Designing a Nanobody Against an HMA Domain

A serine on the first strand of the target, an HMA domain-containing protein, offered both its backbone and its hydroxyl for hydrogen bonding. The starting nanobody laid its CDR3 loop along this strand, while CDR2 reached a loop later in the target chain. All structures and binding changes described here were computed, and none was measured in a laboratory.

Target sequence: MKTSVIVQNLKCDGCANTITQKLSEFRNISDVHINIEESKISFNYIKEEDAFLVKETLKKIGYPSIEDENSLVSKTKSFISCATGKFS

Starting nanobody: QVQLQESGGGLVQAGSSLRLACAATGSIFSFKLMGWYRQAPGKQRGMVAIITINGRTRYADSVKGRFTISRDNAKNTVYLQMNSLKPEDTATYYCHAGRYGLVPEDESSPGYWGQGTQVTVSS

This is the structural model for those sequences.
């Protein structure tokens, strides 16, 4: 099954690298595709609960979905993760 | 049991306007994401416009400036104002509503779909 999340703060390849690495920790998530221009993360999932958990994980690491508040904490996390992802 | 009912489709001439509505009934919760998708014969179902519970919107490039999505959260209803219609806009238009803000990639994705309303634009 396939779905996607449109997120805030997704601006660069470093962000995409950070997100891809984080989502690789999920056993039941595969085929992760990140479209920076559309701010969209697409993936295959097995259980609906795992898709919801992906969405919540993205929020925790600084990439809240477009219906969520974009706090200063979230903006700071994504800025740091974008810079860190570029150097890994 | 959640049901989505689309209305407002029809046959119109190019340059005309239509307003689609989709009302959700049977829900005890609010939808974080609602939207309109369209499917022409022989094509895959594609996003036209989406709107979040807090009013943020995204549009397909082909409809920007011509279509406007809006919603009435109290009525669980989403609208699509379609202006300057072109023959290329001819399709079945489907409403989608999702509790958790996940964007559908196909009919099996999380959320609820309406039955569709036909929009036909003649030259």
């Amino acid at each position: 099954m396939k779905t996607s999340v449109i997120v805030q703060n997704l601006k660069c390849d470093g962000c995409a690298n950070t997100i891809t690495q984080k989502l690789s920790e999920f056993r039941n998530i595969s085929d992760v595709h990140i479209n920076i221009e559309e701010s969209k993360i697409s993936f295959n999932y097995i259980k609906e609960e795992d898709a919801f958990l992906v969405k919540e994980t993205l929020k925790k690491i600084g990439y809240p979905s477009i219906e969520d508040e974009n706090s200063l904490v979230s903006k700071t996390k994504s800025f740091i993760s974008c810079a860190t992802g570029k150097f890994s | 049991q959640v049901q989505l009912q689309e209305s407002g489709g029809g046959l119109v001439q190019a340059g005309s306007s239509l307003r689609l509505a989709c009302a959700a009934t049977g829900s005890i919760f609010s939808f974080k994401l609602m939207g309109w998708y369209r499917q022409a014969p022989g094509k895959q179902r594609g996003m036209v416009a989406i709107i979040t519970i807090n009013g943020r919107t995204r549009y397909a490039d082909s409809v920007k400036g011509r279509f406007t999505i809006s919603r009435d959260n109290a009525k669980n209803t989403v609208y699509l104002q379609m202006n300057s219609l072109k023959p290329e806009d001819t399709a079945t238009y489907y409403c989608h509503a999702g509790r958790y803000g996940l964007v559908p990639e196909d009919e099996s994705s999380p959320g609820y779909w309406g039955q569709g309303t036909q929009v036909t634009v003649s030259s």

Residues are numbered sequentially along each chain, without an antibody scheme. Every substitution was in the nanobody, and target residues are marked as such. Each variant was built on, and compared with, the best design so far, called the parent.

The first variant combined p.Phe29Glu in CDR1 with p.Tyr100Leu, p.Val103Ile and p.Ser109Val in CDR3. Phe29 had no steady contact, Tyr100 lay against target Phe52, Val103 paired with target Ser4 and touched target Ile6, and Ser109 hydrogen-bonded to the target's Lys2 backbone. Against the parent, the variant was predicted to be better, and all four substitutions were carried forward. Leu100 now met target Glu48, Ile103 kept the valine's contacts, Val109 only grazed the target, and Glu29 stayed clear. Isoleucine may have covered the strand more fully, but no substitution could be credited alone.

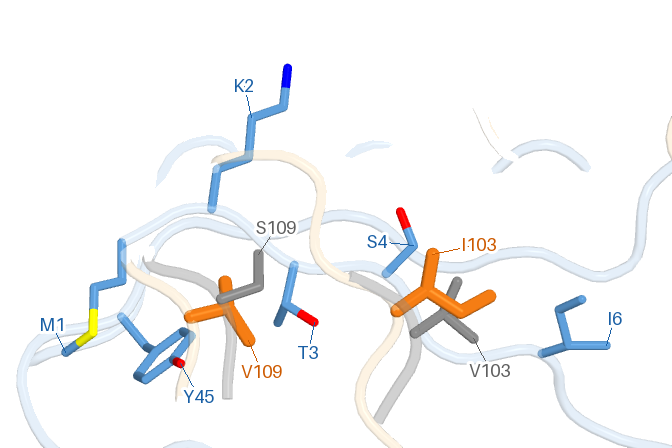
Substitutions p.Val103Ile and p.Ser109Val near target Lys2, Ser4 and Ile6, with old side chains gray, new ones orange and target residues blue. Dashes in these pictures mark polar contacts in a single prediction; the description keeps to bonds found in a majority of the models.

Next came p.Thr52Val, p.Arg56Leu and p.Arg58Ala in CDR2, with p.Ser108Ala. Thr52 touched target Ile66 and Glu67, and Ser108 brushed target Met1. Arg56 hydrogen-bonded to the target backbone at Ile66 and Asp68, and Arg58 at Glu38. The prediction was a worse binder. Val52 kept its packing, but leucine and alanine side chains cannot donate hydrogen bonds, and losing those of the arginines probably contributed.

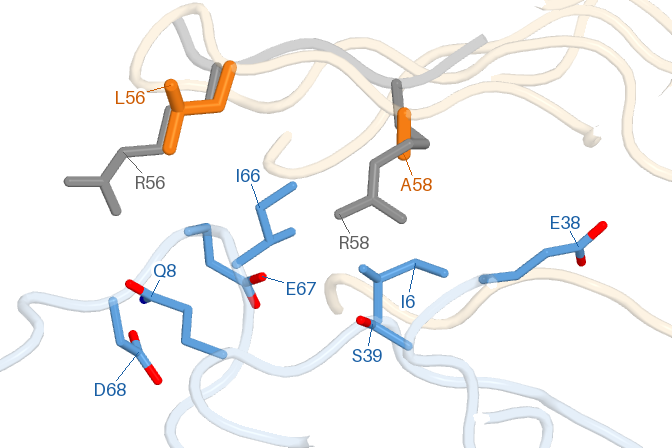
Substitutions p.Arg56Leu and p.Arg58Ala near target Glu38, Ile66 and Asp68.

The pair p.Pro104Tyr and p.Pro110Ile replaced CDR3 prolines that grazed target Lys2 and rested against target Glu48, respectively. Computed binding was much weaker. No reliable arrangement of the complex emerged, so contacts could not explain the loss. Proline restricts the backbone, and the loop may have depended on that stiffness.

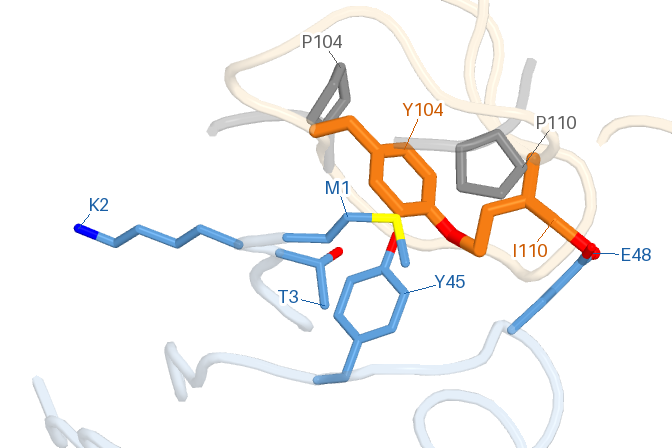
Substitutions p.Pro104Tyr and p.Pro110Ile near target Lys2 and Glu48.

In p.Pro104Trp with p.Glu105Trp, the first proline was changed along with a glutamate that lay along target Lys2 to Ser4 and formed a salt bridge with target Lys40. This variant was predicted to fare worse than the parent. Trp104 reached target Thr3, Tyr45, Glu48 and Ala51, but the salt bridge vanished and Asn54 lost target Glu67. The added bulk may have shifted the nanobody's seating.

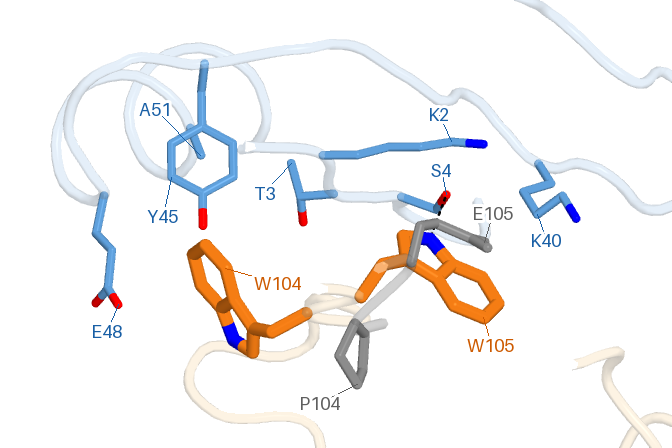
Substitutions p.Pro104Trp and p.Glu105Trp near target Thr3, Lys40 and Tyr45.

Substitutions p.Arg58Asn and p.Ile103Met altered two residues that touched target Ile6. The modelled result was a poorer binder. Asn58 kept that contact but lost target Ile66 and Glu38, while Met103 preserved the strand pairing. Possibly the flexible methionine supported the strand less well than a β-branched residue.

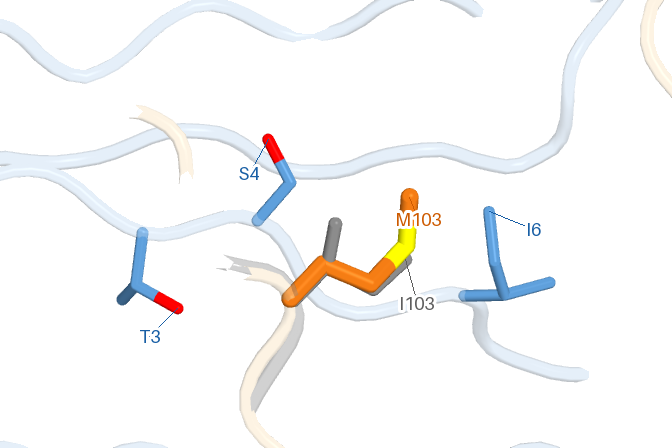
Substitution p.Ile103Met near target Thr3, Ser4 and Ile6.

With p.Arg56Ile and p.Ile103Leu, the residues replaced were those bonding to the target's Ile66 loop and pairing with its Ser4. Much weaker binding was computed. Leu103 retained the earlier contacts, whereas Ile56 made no hydrogen bonds and scarcely reached target Ile66. Removing a donor at position 56 again looked costly, although the leucine might have shared the blame.

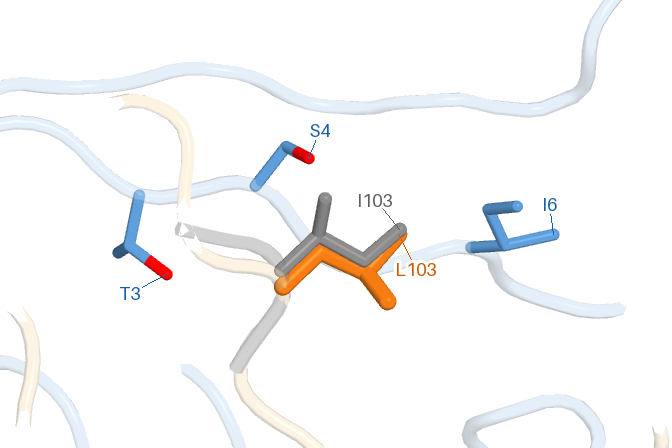
Substitution p.Ile103Leu near target Thr3, Ser4 and Ile6.

The same arginine was changed in p.Arg56Lys, alongside p.Pro110Glu at the proline touching target Glu48. Relative to the parent, the prediction was better, and both substitutions were carried forward. Lys56 kept the bond to the target's Ile66 backbone but not that to Asp68, Glu110 stayed against target Glu48 despite their like charges, and Glu105 lost its salt bridge. These contacts did not explain the gain, but they suggested that the bridge was dispensable.

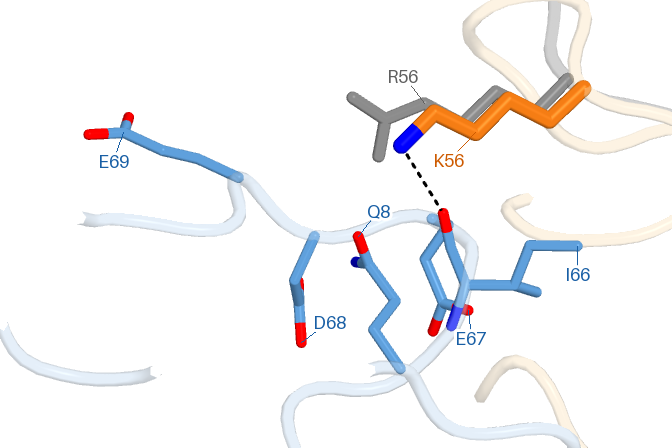
Substitution p.Arg56Lys near target Ile66, Glu67 and Asp68.

Another variant carried p.Lys32Arg, p.Arg58Tyr, p.Ser108Gly and p.Val109Leu. In the parent, Lys32 of CDR1 touched target Glu67, Arg58 spanned target Ile6, Ile66 and Glu38, Ser108 brushed target Met1, and Val109 rested on target Tyr45. A worse binder was predicted. Arg32 formed salt bridges with target Glu67 and Asp68 but also approached the positive target Lys55. Tyr58 lost target Ile66, Leu109 left target Tyr45, and Asp106 lost its backbone pairing with target Lys2. These costs apparently outweighed the new bridges.

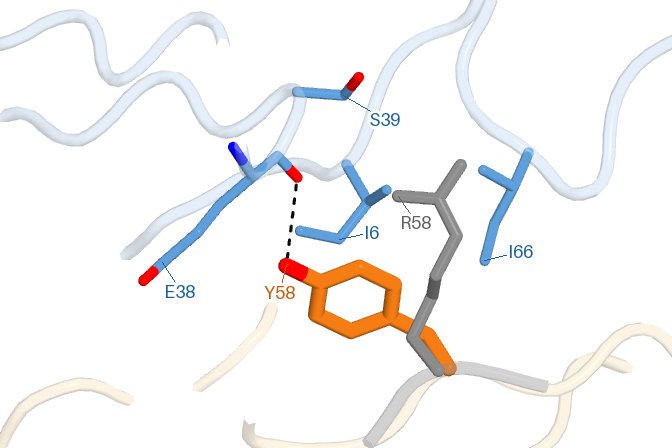
Substitution p.Arg58Tyr near target Ile6, Glu38 and Ile66.

Substitutions p.Lys56Asn, p.Arg58Tyr, p.Leu102Asn and p.Glu105Ser changed both CDR2 residues that bonded to the target's Ile66 and Glu38, a leucine against target Thr3 and Ala51, and the glutamate along the strand. Computed binding fell sharply. The complex could not be modelled with confidence, leaving the cause open, although polar asparagine would be expected to suit the leucine's niche poorly.

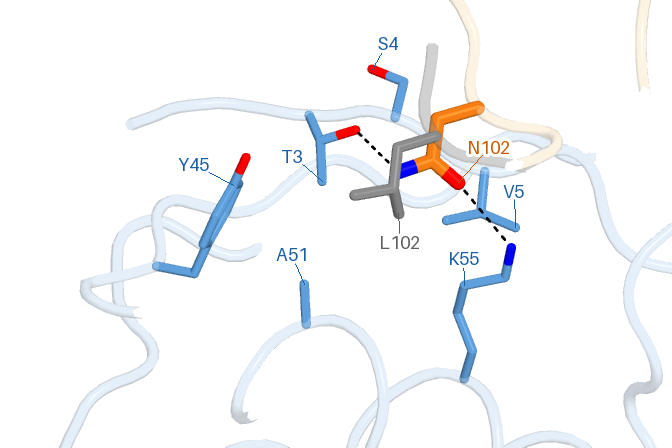
Substitution p.Leu102Asn near target Thr3, Ala51 and Lys55.

In p.Asn54Ser with p.Ile103Glu, the original asparagine of CDR2 hydrogen-bonded to the target's Glu67 backbone, and the isoleucine lay over target Ser4 and Ile6. The variant was predicted to be far worse than the parent. No dependable binding mode was found. Placing a charge against hydrophobic target Ile6 was a plausible cause, though it was not tested alone.

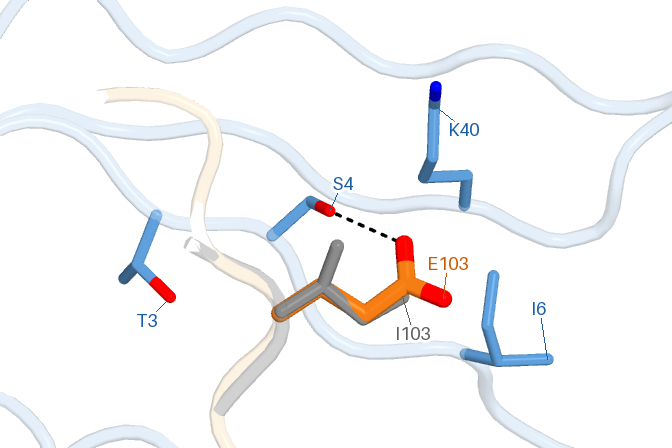
Substitution p.Ile103Glu near target Ser4, Ile6 and Lys40.

Substitutions p.Pro104Leu and p.Ser108Asn concerned residues that only skimmed target Lys2 and Met1. The outcome, as modelled, was a much poorer binder. Asn108 gained a hydrogen bond to target Tyr45, but Asp106 lost its backbone pairing with target Lys2. Pro104 may therefore have mattered by shaping the loop for its neighbors.

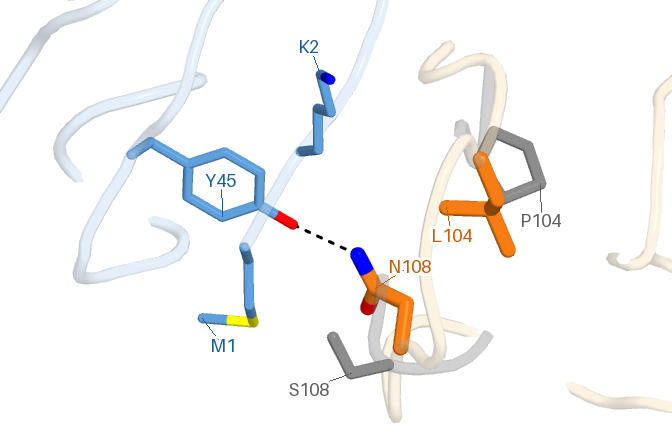
Substitutions p.Pro104Leu and p.Ser108Asn near target Met1, Lys2 and Tyr45.

The set p.Lys56His, p.Arg58Met, p.Leu100Glu and p.Asp106Gln replaced the two basic CDR2 residues, the leucine against target Glu48, and the aspartate bonded to target Lys2. Far weaker binding was computed. Glu100 met target Phe52 instead, and the hydrogen bonds from positions 56, 58 and 106 all disappeared, probably loosening both loops.

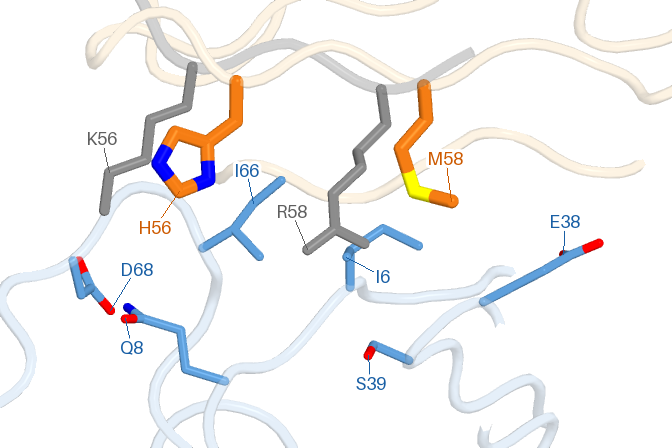
Substitutions p.Lys56His and p.Arg58Met near target Ile6, Glu38 and Ile66.

Substitutions p.Thr52Asn, p.Arg58Tyr, p.Pro104Trp and p.Asp106His altered two CDR2 residues touching target Ile66 and two CDR3 residues beside target Lys2. The prediction placed the variant far below the parent. No trustworthy complex was obtained, so the cause remained unresolved.

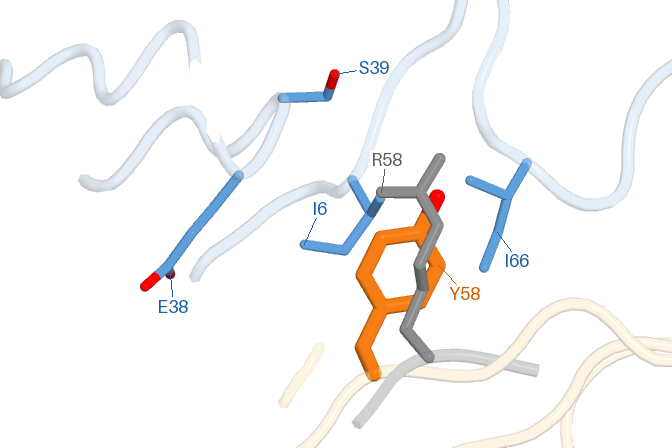
Substitution p.Arg58Tyr beside target Ile6, Glu38, Ser39 and Ile66.

With p.Lys56Arg and p.Arg58Asn, both basic residues touching target Ile66 were changed again. Essentially no change in binding was predicted, and the parent was retained. Arg56 regained the bond to the target's Asp68 backbone, while Asn58 touched only target Ile6. Either Arg58 was replaceable, which would implicate Met103 in the earlier loss with Asn58, or the two effects cancelled.

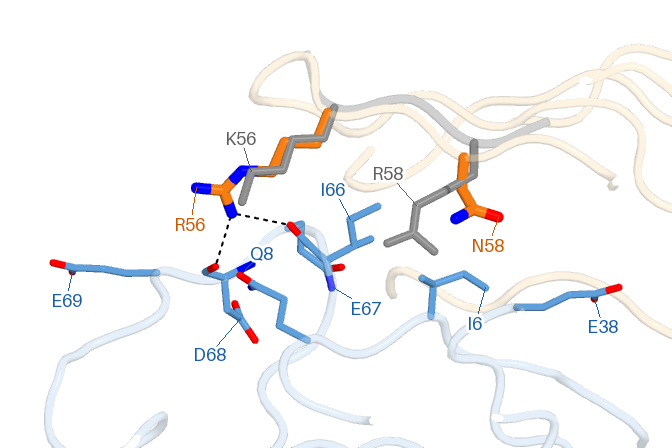
Substitutions p.Lys56Arg and p.Arg58Asn near target Ile6, Ile66 and Asp68.

A further variant joined p.Asn54Asp, p.Arg58Pro, p.Asp106Gly and p.Ser108Tyr. The first three original residues bonded to the target backbone at Glu67, Glu38 and Lys2, and the serine brushed target Met1. Computed binding was greatly weakened. Tyr108 reached target Met1 and Tyr45, but all those original bonds were lost. Asp54 probably suited the acidic loop poorly, and Gly106 no longer held the strand.

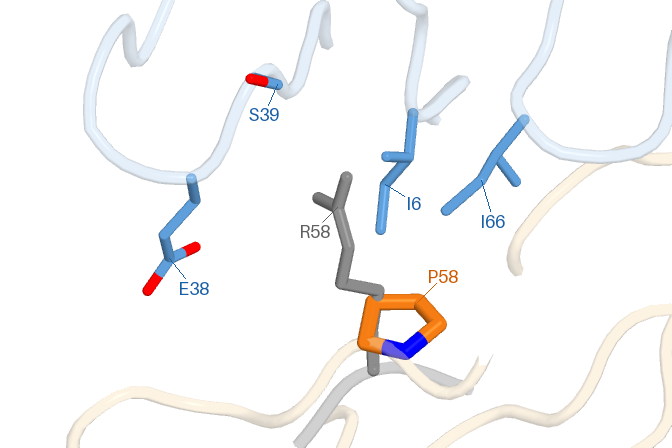
Substitution p.Arg58Pro near target Ile6, Glu38 and Ile66.

Substitutions p.Arg58Thr and p.Gly101Thr changed the arginine spanning target Ile6 and Ile66, and a CDR3 glycine whose backbone bonded to target Lys55. Compared with the parent, this was predicted to be worse. Thr101 added a hydrogen bond to target Glu67, but Lys32 lost that residue, and Thr52, Thr58 and the Lys56 hydrogen bond all released target Ile66. The new side chain may have displaced the target loop.

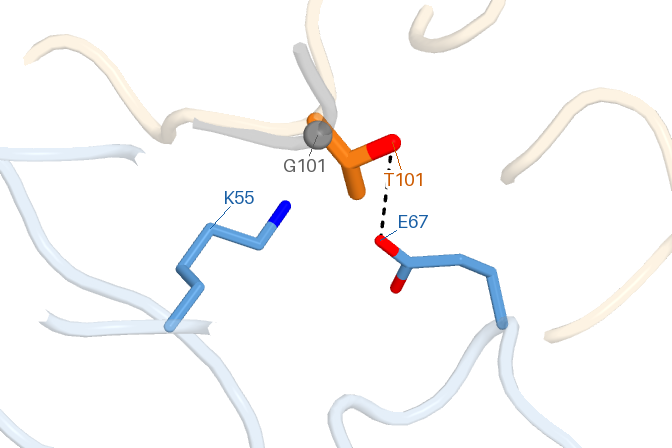
Substitution p.Gly101Thr near target Lys55 and Glu67.

The best design overall thus carried p.Phe29Glu, p.Arg56Lys, p.Tyr100Leu, p.Val103Ile, p.Ser109Val and p.Pro110Glu. It was predicted to bind far better than the starting nanobody, with moderate confidence in the modelled interface.

Final nanobody: QVQLQESGGGLVQAGSSLRLACAATGSIESFKLMGWYRQAPGKQRGMVAIITINGKTRYADSVKGRFTISRDNAKNTVYLQMNSLKPEDTATYYCHAGRLGLIPEDESVEGYWGQGTQVTVSS

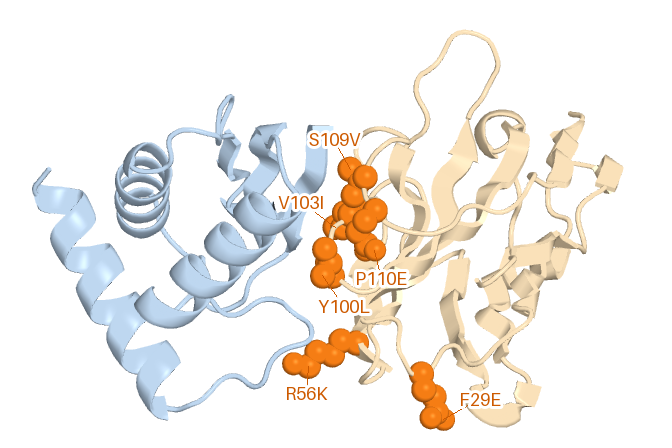
The whole final complex, with the target pale blue, the nanobody pale orange and side chains that differ from the start as orange spheres.

The predictions favored a CDR3 that paired with target Lys2 to Ser4 through Ile103, Glu105 and Asp106, with a β-branched hydrophobic side chain at 103, leucine at 102, proline at 104 and glycine at 101. Leu100, Val109 and Glu110 covered target Glu48 and Tyr45. At the target's Ile66 to Asp68 loop, they favored a small Thr52, a neutral donor at 54 and lysine or arginine at 56, while position 58 appeared less strict. They disfavored aliphatic residues at 56, acids at 54 or 103, bulk at 104, and new contacts gained at the expense of existing backbone hydrogen bonds. Because substitutions always came in groups, each of these preferences remained an inference.